Swaps in a helical minibinder against a bacterial DNA helicase

The site on this DNA 3'-5' helicase from Gammaproteobacteria poses a problem of mixed chemistry. Exposed aromatic and aliphatic side chains lie among acidic, basic and amide groups, so a binder must cover nonpolar surface without stranding the polar atoms beside it. All structures and outcomes here are computed rather than measured, and the predicted effects on binding may be mistaken.

Target sequence: MPRVPVLRGDVPLKLAVPRIVALKPRVMQKSFGGNYDRKLFAKLRKLRKAIADEENIPPYVVFNDATLIEMAEQMPVSASEMLSVNGVGMRKLERFGKEFMALIRAHVDGDDEE

Starting 70-residue binder: QNQSQDDLEELRYYDKFLDEAYENGLLDAEDEKEVDEVYDSDDDFEEQFEKMQKLFPEFKKKYAKVFLKR

The two are predicted to dock like this:
Amino acid sequence: MPRVPVLRGDVPLKLAVPRIVALKPRVMQKSFGGNYDRKLFAKLRKLRKAIADEENIPPYVVFNDATLIEMAEQMPVSASEMLSVNGVGMRKLERFGKEFMALIRAHVDGDDEE
Amino acid sequence: QNQSQDDLEELRYYDKFLDEAYENGLLDAEDEKEVDEVYDSDDDFEEQFEKMQKLFPEFKKKYAKVFLKR
């Protein structure tokens, strides 16, 4: 039985990863644990630095690197998906979540010109 | 051992320390600057991680109460 979430009334829940790791987002299990998009991770780190400079707070107070790696892997684009990422709580989501979700959405859609 | 999994666990450890230290105001100004310089550098992420590996043992000693399970 295929485990792609769009089959047989299985709503595409997006929270259930198919058993088959997607071939095109490659298994690049280098560096830090699992299959995360290194280009997205680098973009998330740049956004974090920009927010930290603007808010005059340390970058790790915005989001930790482990959290950004999980974002680059899970690609959360909604508040509930973001909350499932370790290190993302209601407070950080409220303060910073919209910019991170927008960046991830743009990356996933392929229109990350900015 | 899988190197990338061990590194991720170590990274989560540093992350938990930094969260607790910031919330409790534990890092003094010099330590905050050291952490900020690591994060602000143009080093790639792996170089940043190596710098943190050298920095955190000293933090662990200095801030033992933060690292003790209570």
């Amino acid at each position: 039985m295929p485990r792609v979430p769009v089959l047989r009334g299985d709503v595409p829940l997006k929270l259930a990863v198919p058993r088959i790791v997607a071939l095109k987002p490659r298994v690049m299990q280098k560096s830090f644990g699992g299959n995360y998009d290194r280009k997205l991770f680098a973009k998330l780190r740049k956004l974090r630095k920009a927010i930290a400079d603007e808010e005059n707070i340390p970058p790790y107070v915005v989001f930790n690197d482990a959290t950004l790696i999980e974002m680059a892997e899970q690609m959360p684009v909604s508040a509930s998906e973001m909350l499932s990422v370790n290190g993302v709580g209601m407070r950080k989501l409220e303060r910073f979540g919209k910019e991170f979700m927008a960046l991830i959405r743009a990356h996933v859609d392929g229109d990350d010109e900015e | 051992q899988n190197q990338s999994q061990d590194d991720l666990e170590e990274l989560r450890y540093y992350d938990k320390f930094l969260d607790e230290a910031y919330e409790n105001g534990l890092l003094d100004a010099e330590d905050e600057k050291e952490v900020d310089e690591v994060y602000d550098s143009d080093d790639d992420f792996e170089e940043q991680f190596e710098k943190m590996q050298k920095l955190f043992p000293e933090f662990k000693k200095k801030y033992a109460k933060v690292f003790l399970k209570r």

The binder's first helix runs from target F32, past target N64 and A66, to target Y60. Its second helix also meets target Y60, and its third lies against target F32, F41 and R45. Each design is compared with the parent, the best sequence up to that point.

What L18F+D43K produces is weaker predicted binding. In the parent, binder L18 on the first helix rests against target Y60, and binder D43, in a loop, grazes target R45. The swaps add bulk beside the tyrosine and positive charge near the arginine. Either could be unwelcome, but the variant has no reliably modelled placement to distinguish them.

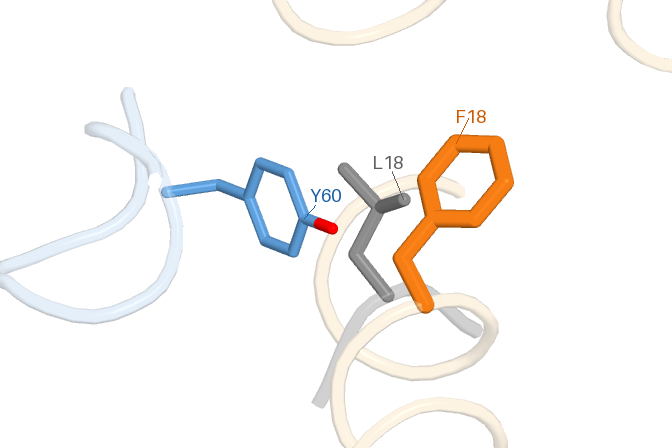
L18F beside target Y60, with the old side chain gray, the new one orange and target residues blue. These views use one predicted model apiece and draw its polar contacts as dashes; the text goes by what most predictions agree on, which may be fewer bonds.

The L8N+L18Y variant is predicted to be a weaker binder than the parent. Binder L8 ordinarily covers target F32 and G33, a surface that a small polar amide probably suits less well. Tyrosine also enlarges binder position 18 beside target Y60. The complex is too uncertain to apportion the loss.

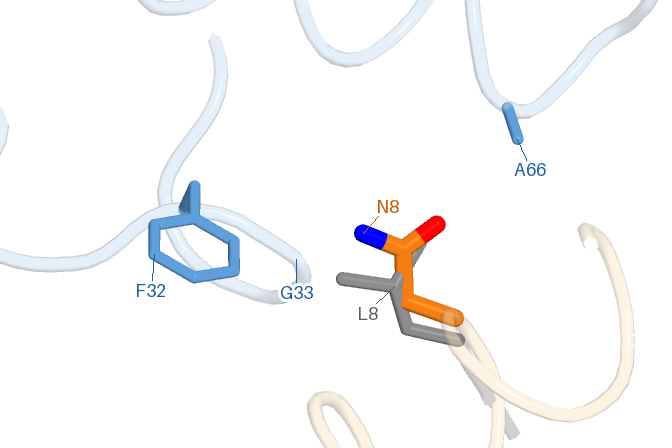
L8N with target F32, G33 and A66.

R12H+Y22M is expected to bind more weakly than the parent. Binder R12 forms a salt bridge with target E70, while binder Y22 lies against target P58 and V61. Histidine is shorter than arginine and mostly uncharged, and methionine lacks a flat ring, so both contacts may suffer, although no dependable structure emerges.

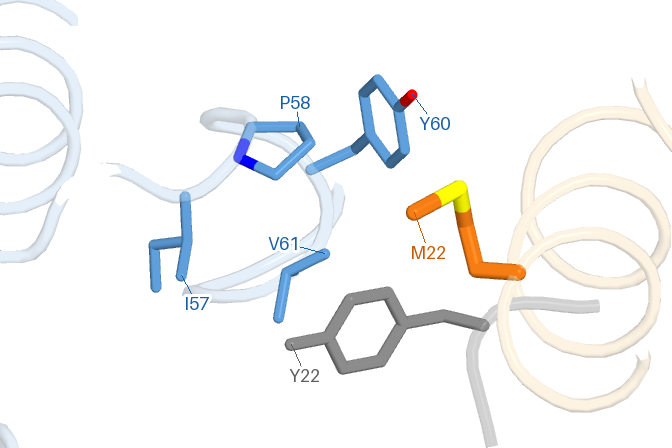
Y22M with target P58, Y60 and V61.

The modelled interface of D15H is likely worse than the parent's. Binder D15, midway along the first helix, touches target N64 and hydrogen-bonds to the backbone of target A66. The variant's position is unresolved, but an imidazole ring is plausibly a poor substitute for a carboxylate facing a backbone amide.

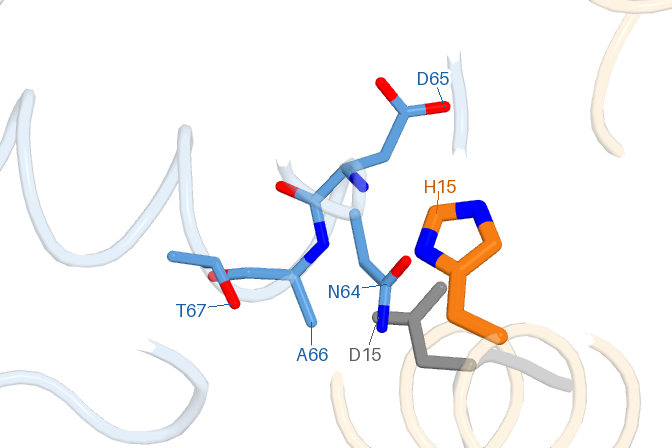
D15H with target N64, D65, A66 and T67.

The predicted effect of E32F+Q48I on binding is favorable. Binder position 32, on the second helix, goes from having no stable contact to laying a ring against target Y60. On the third helix, binder Q48 gives up hydrogen bonds to target R45 and D65, and isoleucine instead nestles against both and against target F41. The binder also shifts: its L8 reaches target A66 and I69 and its V38 backbone bonds to target R45, while its S4, D7 and L11 each lose a contact. Added nonpolar burial may explain the gain, though neither swap is isolated. This design becomes the parent.

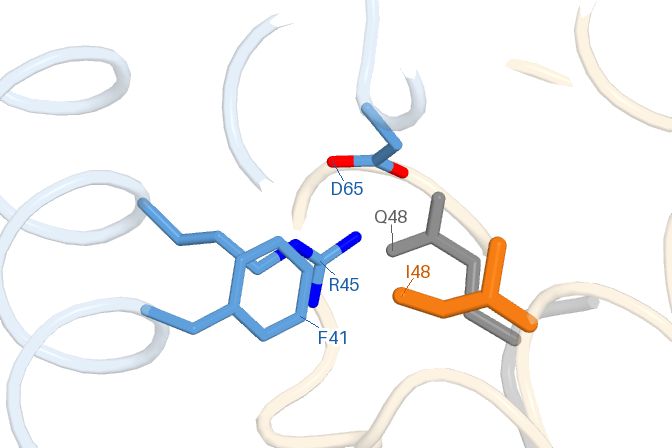
Q48I with target F41, R45 and D65.

If D15E+D40N is engineered into this binder, the target is expected to find it a much tighter partner. In this parent, binder D15 only leans on target N64. Glutamate, one methylene longer, hydrogen-bonds to the backbone of both target D65 and A66, despite approaching the like charge of D65. Binder position 40, ending the second helix, barely meets the target before or after. Binder R12 gains hydrogen bonds to target T67 and the N86 backbone, and binder Q5 gains one to the target F32 backbone. The glutamate's reach is the likelier explanation, but the swaps come as a pair, and both are carried forward.

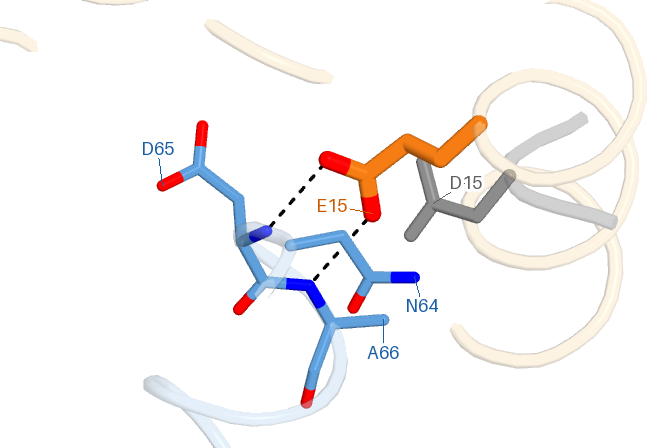
D15E with target N64, D65 and A66.

What Q5N produces is a predicted weakening of binding. Binder Q5, near the start of the first helix, touches target S31 and bonds to the target F32 backbone. Asparagine keeps the amide but holds no lasting contact, apparently for want of length. The bond from binder R12 to target T67 also disappears.

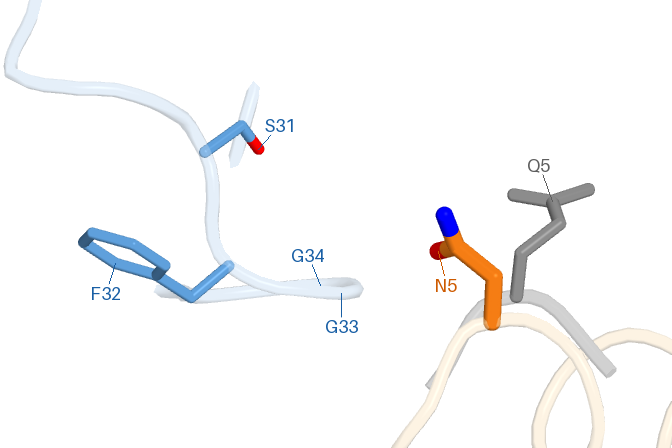
Q5N with target S31, F32 and G33.

The S4F variant is about the same as the parent in predicted binding. Binder S4 touches target F32, whereas phenylalanine reaches target Y36 and I69. Meanwhile binder Q5 and L8 lose their contacts with target F32, so the ring seems to trade one set of interactions for another. The parent is retained.

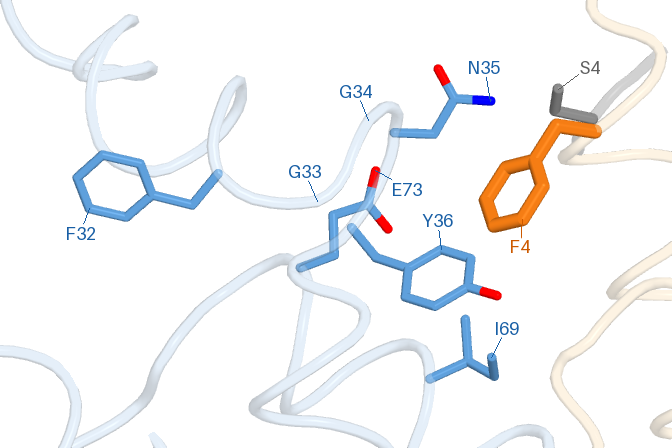
S4F with target F32, Y36 and I69.

L18Y+F45W is predicted to show far weaker binding than the parent. Binder F45, on the third helix, sits among target F32, Y36 and I69, with a backbone hydrogen bond to Y36. Tryptophan may overfill that space, or tyrosine at binder position 18 may crowd target Y60. With no trustworthy model of the complex, both remain conjecture.

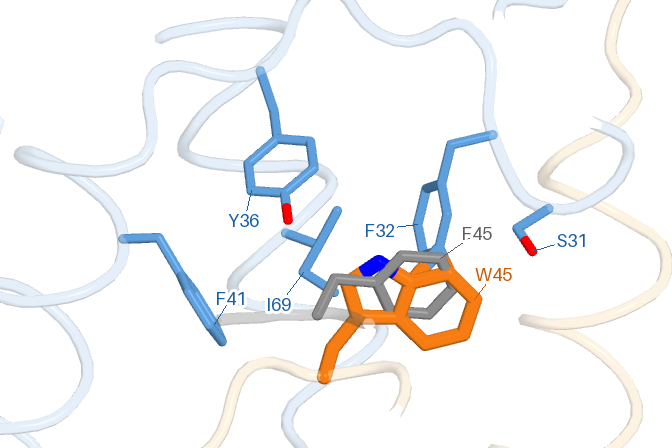
F45W with target F32, Y36, F41 and I69.

For D43T+I48F, the computed interface is likely far worse than the parent's. Binder I48 fits against target F41, R45 and D65, while binder D43 only brushes target F41 and R45. A rigid ring may be too large for the isoleucine's place, though losing the loop's aspartate could also matter. The variant cannot be placed with any certainty.

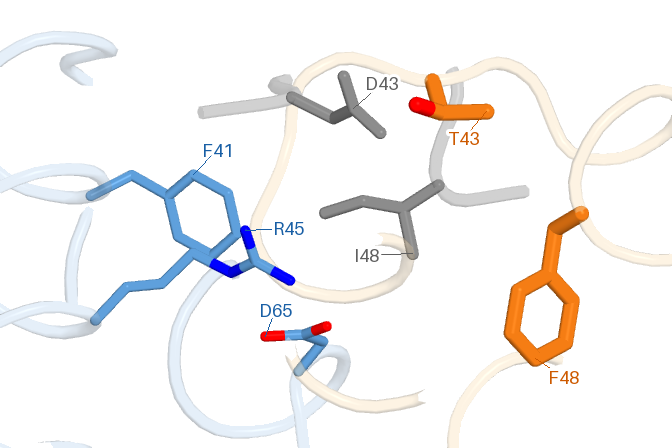
I48F and D43T with target F41, R45 and D65.

The predicted effect of Q5E+R12H is strongly detrimental. Glutamate at binder position 5 has no side-chain hydrogen-bond donor and loses the contacts with target S31 and F32. Histidine at binder position 12 still touches target A66 and N86, but a hydrogen bond replaces the salt bridge to target E70, and the bonds to target T67 and the N86 backbone vanish. Both losses may contribute.

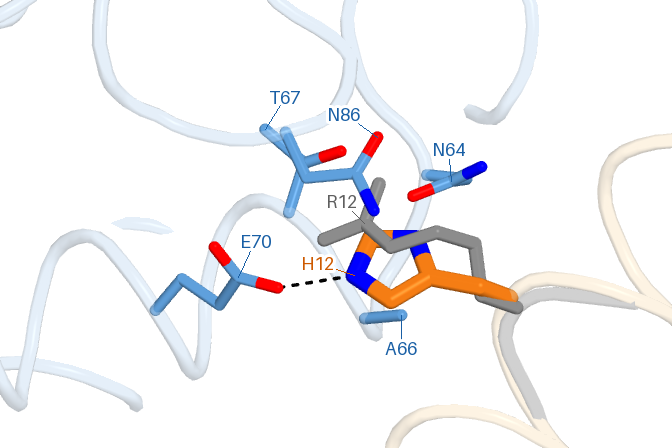
R12H with target A66, T67, E70 and N86.

With D19A, the target is expected to find the binder a tighter partner. Binder D19, on the first helix, skims target Y60 and V61, and alanine skims only Y60. No new contact accounts for the gain. Alanine may help by favoring the helix and removing a charge from beside nonpolar surface. The swap joins the parent.

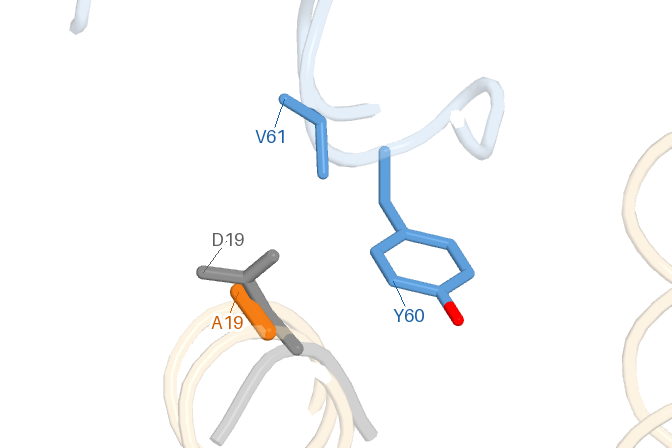
D19A with target Y60 and V61.

What A19I produces is much weaker modelled binding. Isoleucine presses against target Y60, which alanine hardly reaches, and binder S41 loses a hydrogen bond to target R45. More contact is thus no guarantee of improvement. The branched side chain may disturb the seating of the helix, which would fit a preference here for something small and uncharged.

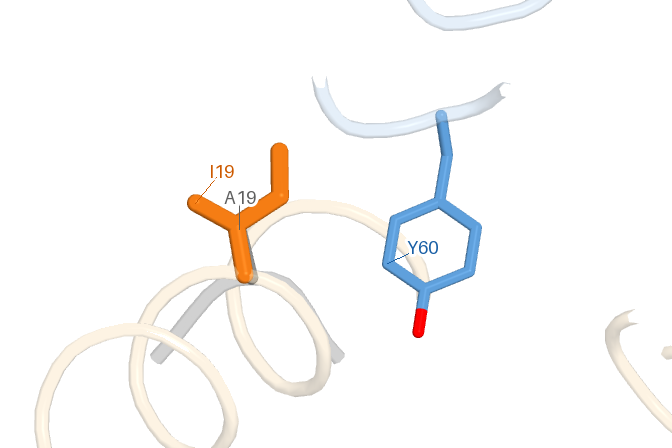
A19I beside target Y60.

The R12A variant is predicted to be a far weaker binder than the parent. Binder R12 lies along target A66 and N86, bonds to target T67 and the N86 backbone, and pairs with target E70. Alanine keeps only faint contact with target N64 and A66, and a distant salt bridge from binder E46 to target R38 goes too. This single swap suggests that the arginine's length, charge and multiple donors together anchor the helix.

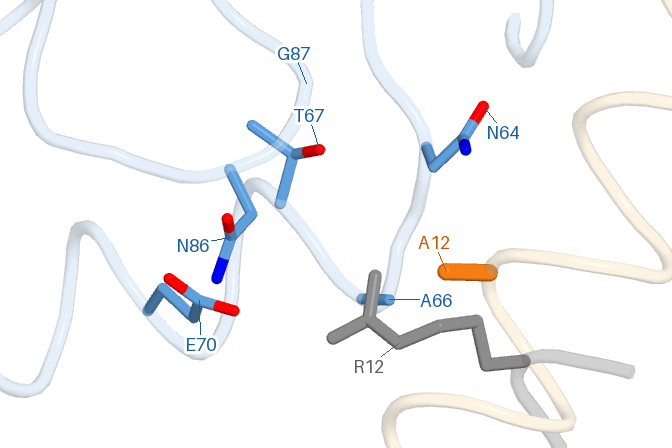
R12A with target A66, T67, E70 and N86.

Q5R is expected to show weaker binding than the parent. Binder Q5 now rests on target K30, whereas arginine only grazes target S31 and F32, and binder R12 again loses its bond to target T67. Repulsion from the lysine is possible, but since neutral asparagine also does worse, glutamine's particular fit is the broader explanation.

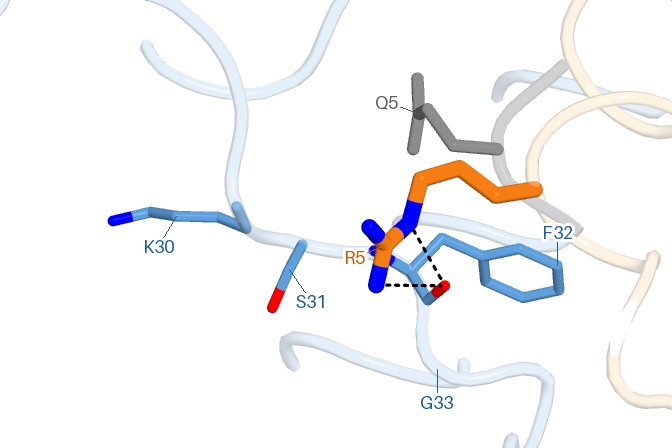
Q5R with target K30, S31 and F32.

The predicted interface of R12Q+L18Y is likely worse than the parent's. Glutamine at binder position 12 retains contact with target A66 but none of the arginine's polar bonds. Tyrosine at binder position 18 scarcely reaches target Y60, which binder F32 now contacts. The missing bonds echo R12A, although the tyrosine's share cannot be separated.

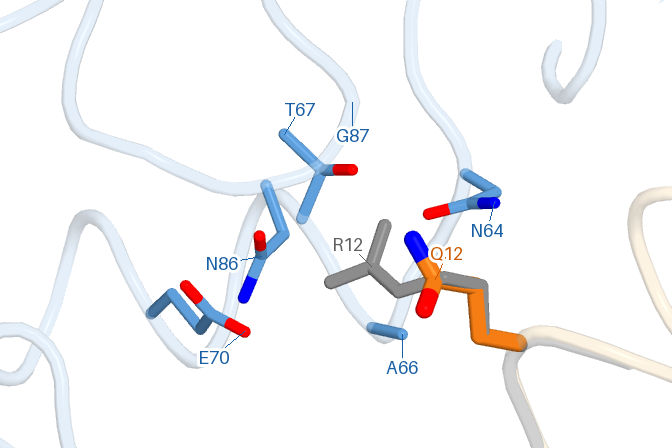
R12Q with target A66, T67, E70 and N86.

The computed effect of N40D+S41A is roughly neutral. Aspartate at binder position 40 turns simple contact with target K49 into a salt bridge. Alanine in the adjoining binder loop drops the serine's side-chain hydrogen bond to target R45 but keeps the backbone one. The changes may cancel, or both may matter little, and the parent stands.

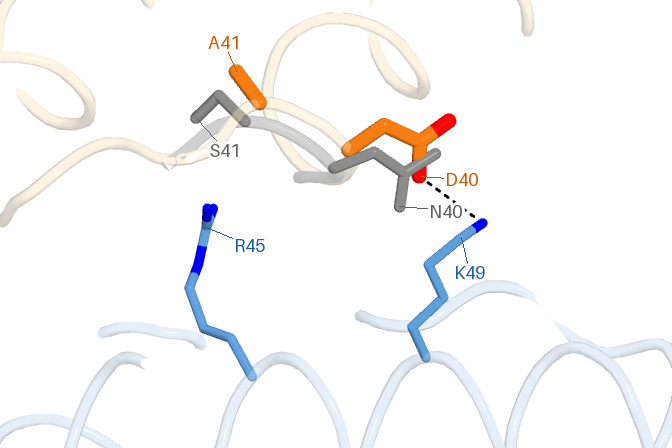
N40D and S41A with target R45 and K49.

The best design overall is therefore D15E+D19A+E32F+D40N+Q48I, which has a confidently modelled interface and is predicted to bind far better than the start.

Final sequence: QNQSQDDLEELRYYEKFLAEAYENGLLDAEDFKEVDEVYNSDDDFEEIFEKMQKLFPEFKKKYAKVFLKR

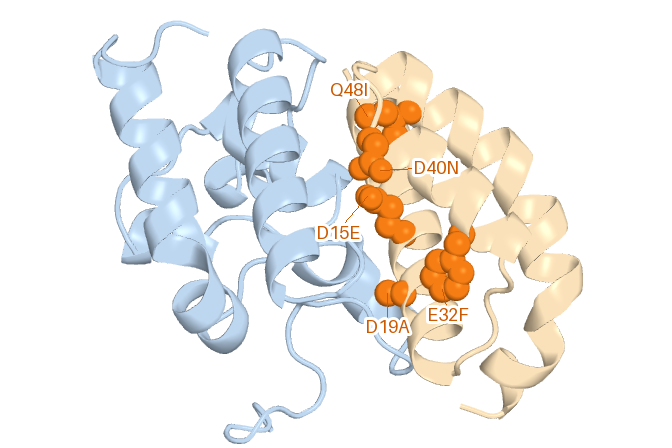
The final complex, with the target pale blue, the binder pale orange and side chains that differ from the start as orange spheres.

For this target, the predictions favor long polar side chains on the binder's first helix: arginine at 12 for target T67, E70 and N86, glutamate at 15 for the backbone of target D65 and A66, and glutamine at 5 for the loop from target K30 to F32. Around these they favor fitted nonpolar contacts: binder L8 and F45 on target F32 and I69, binder I48 on target F41 and R45, and binder L18 and Y22 on target Y60. Binder position 19 does best as alanine. The evidence for arginine 12, glutamine 5 and alanine 19 includes single swaps, while the other preferences rest largely on paired swaps and contacts. Binder F32 arrives in a favorable pair but has no steady contact in the final model.

The predictions argue against shortening or neutralizing binder R12, replacing binder Q5 with asparagine or arginine, and putting histidine at binder position 15 or isoleucine at 19. Larger aromatics at binder positions 18, 45 and 48 appear only in pairs that fare worse, so they call for caution, while positions 4, 40 and 41 tolerate the swaps tried without a predicted gain.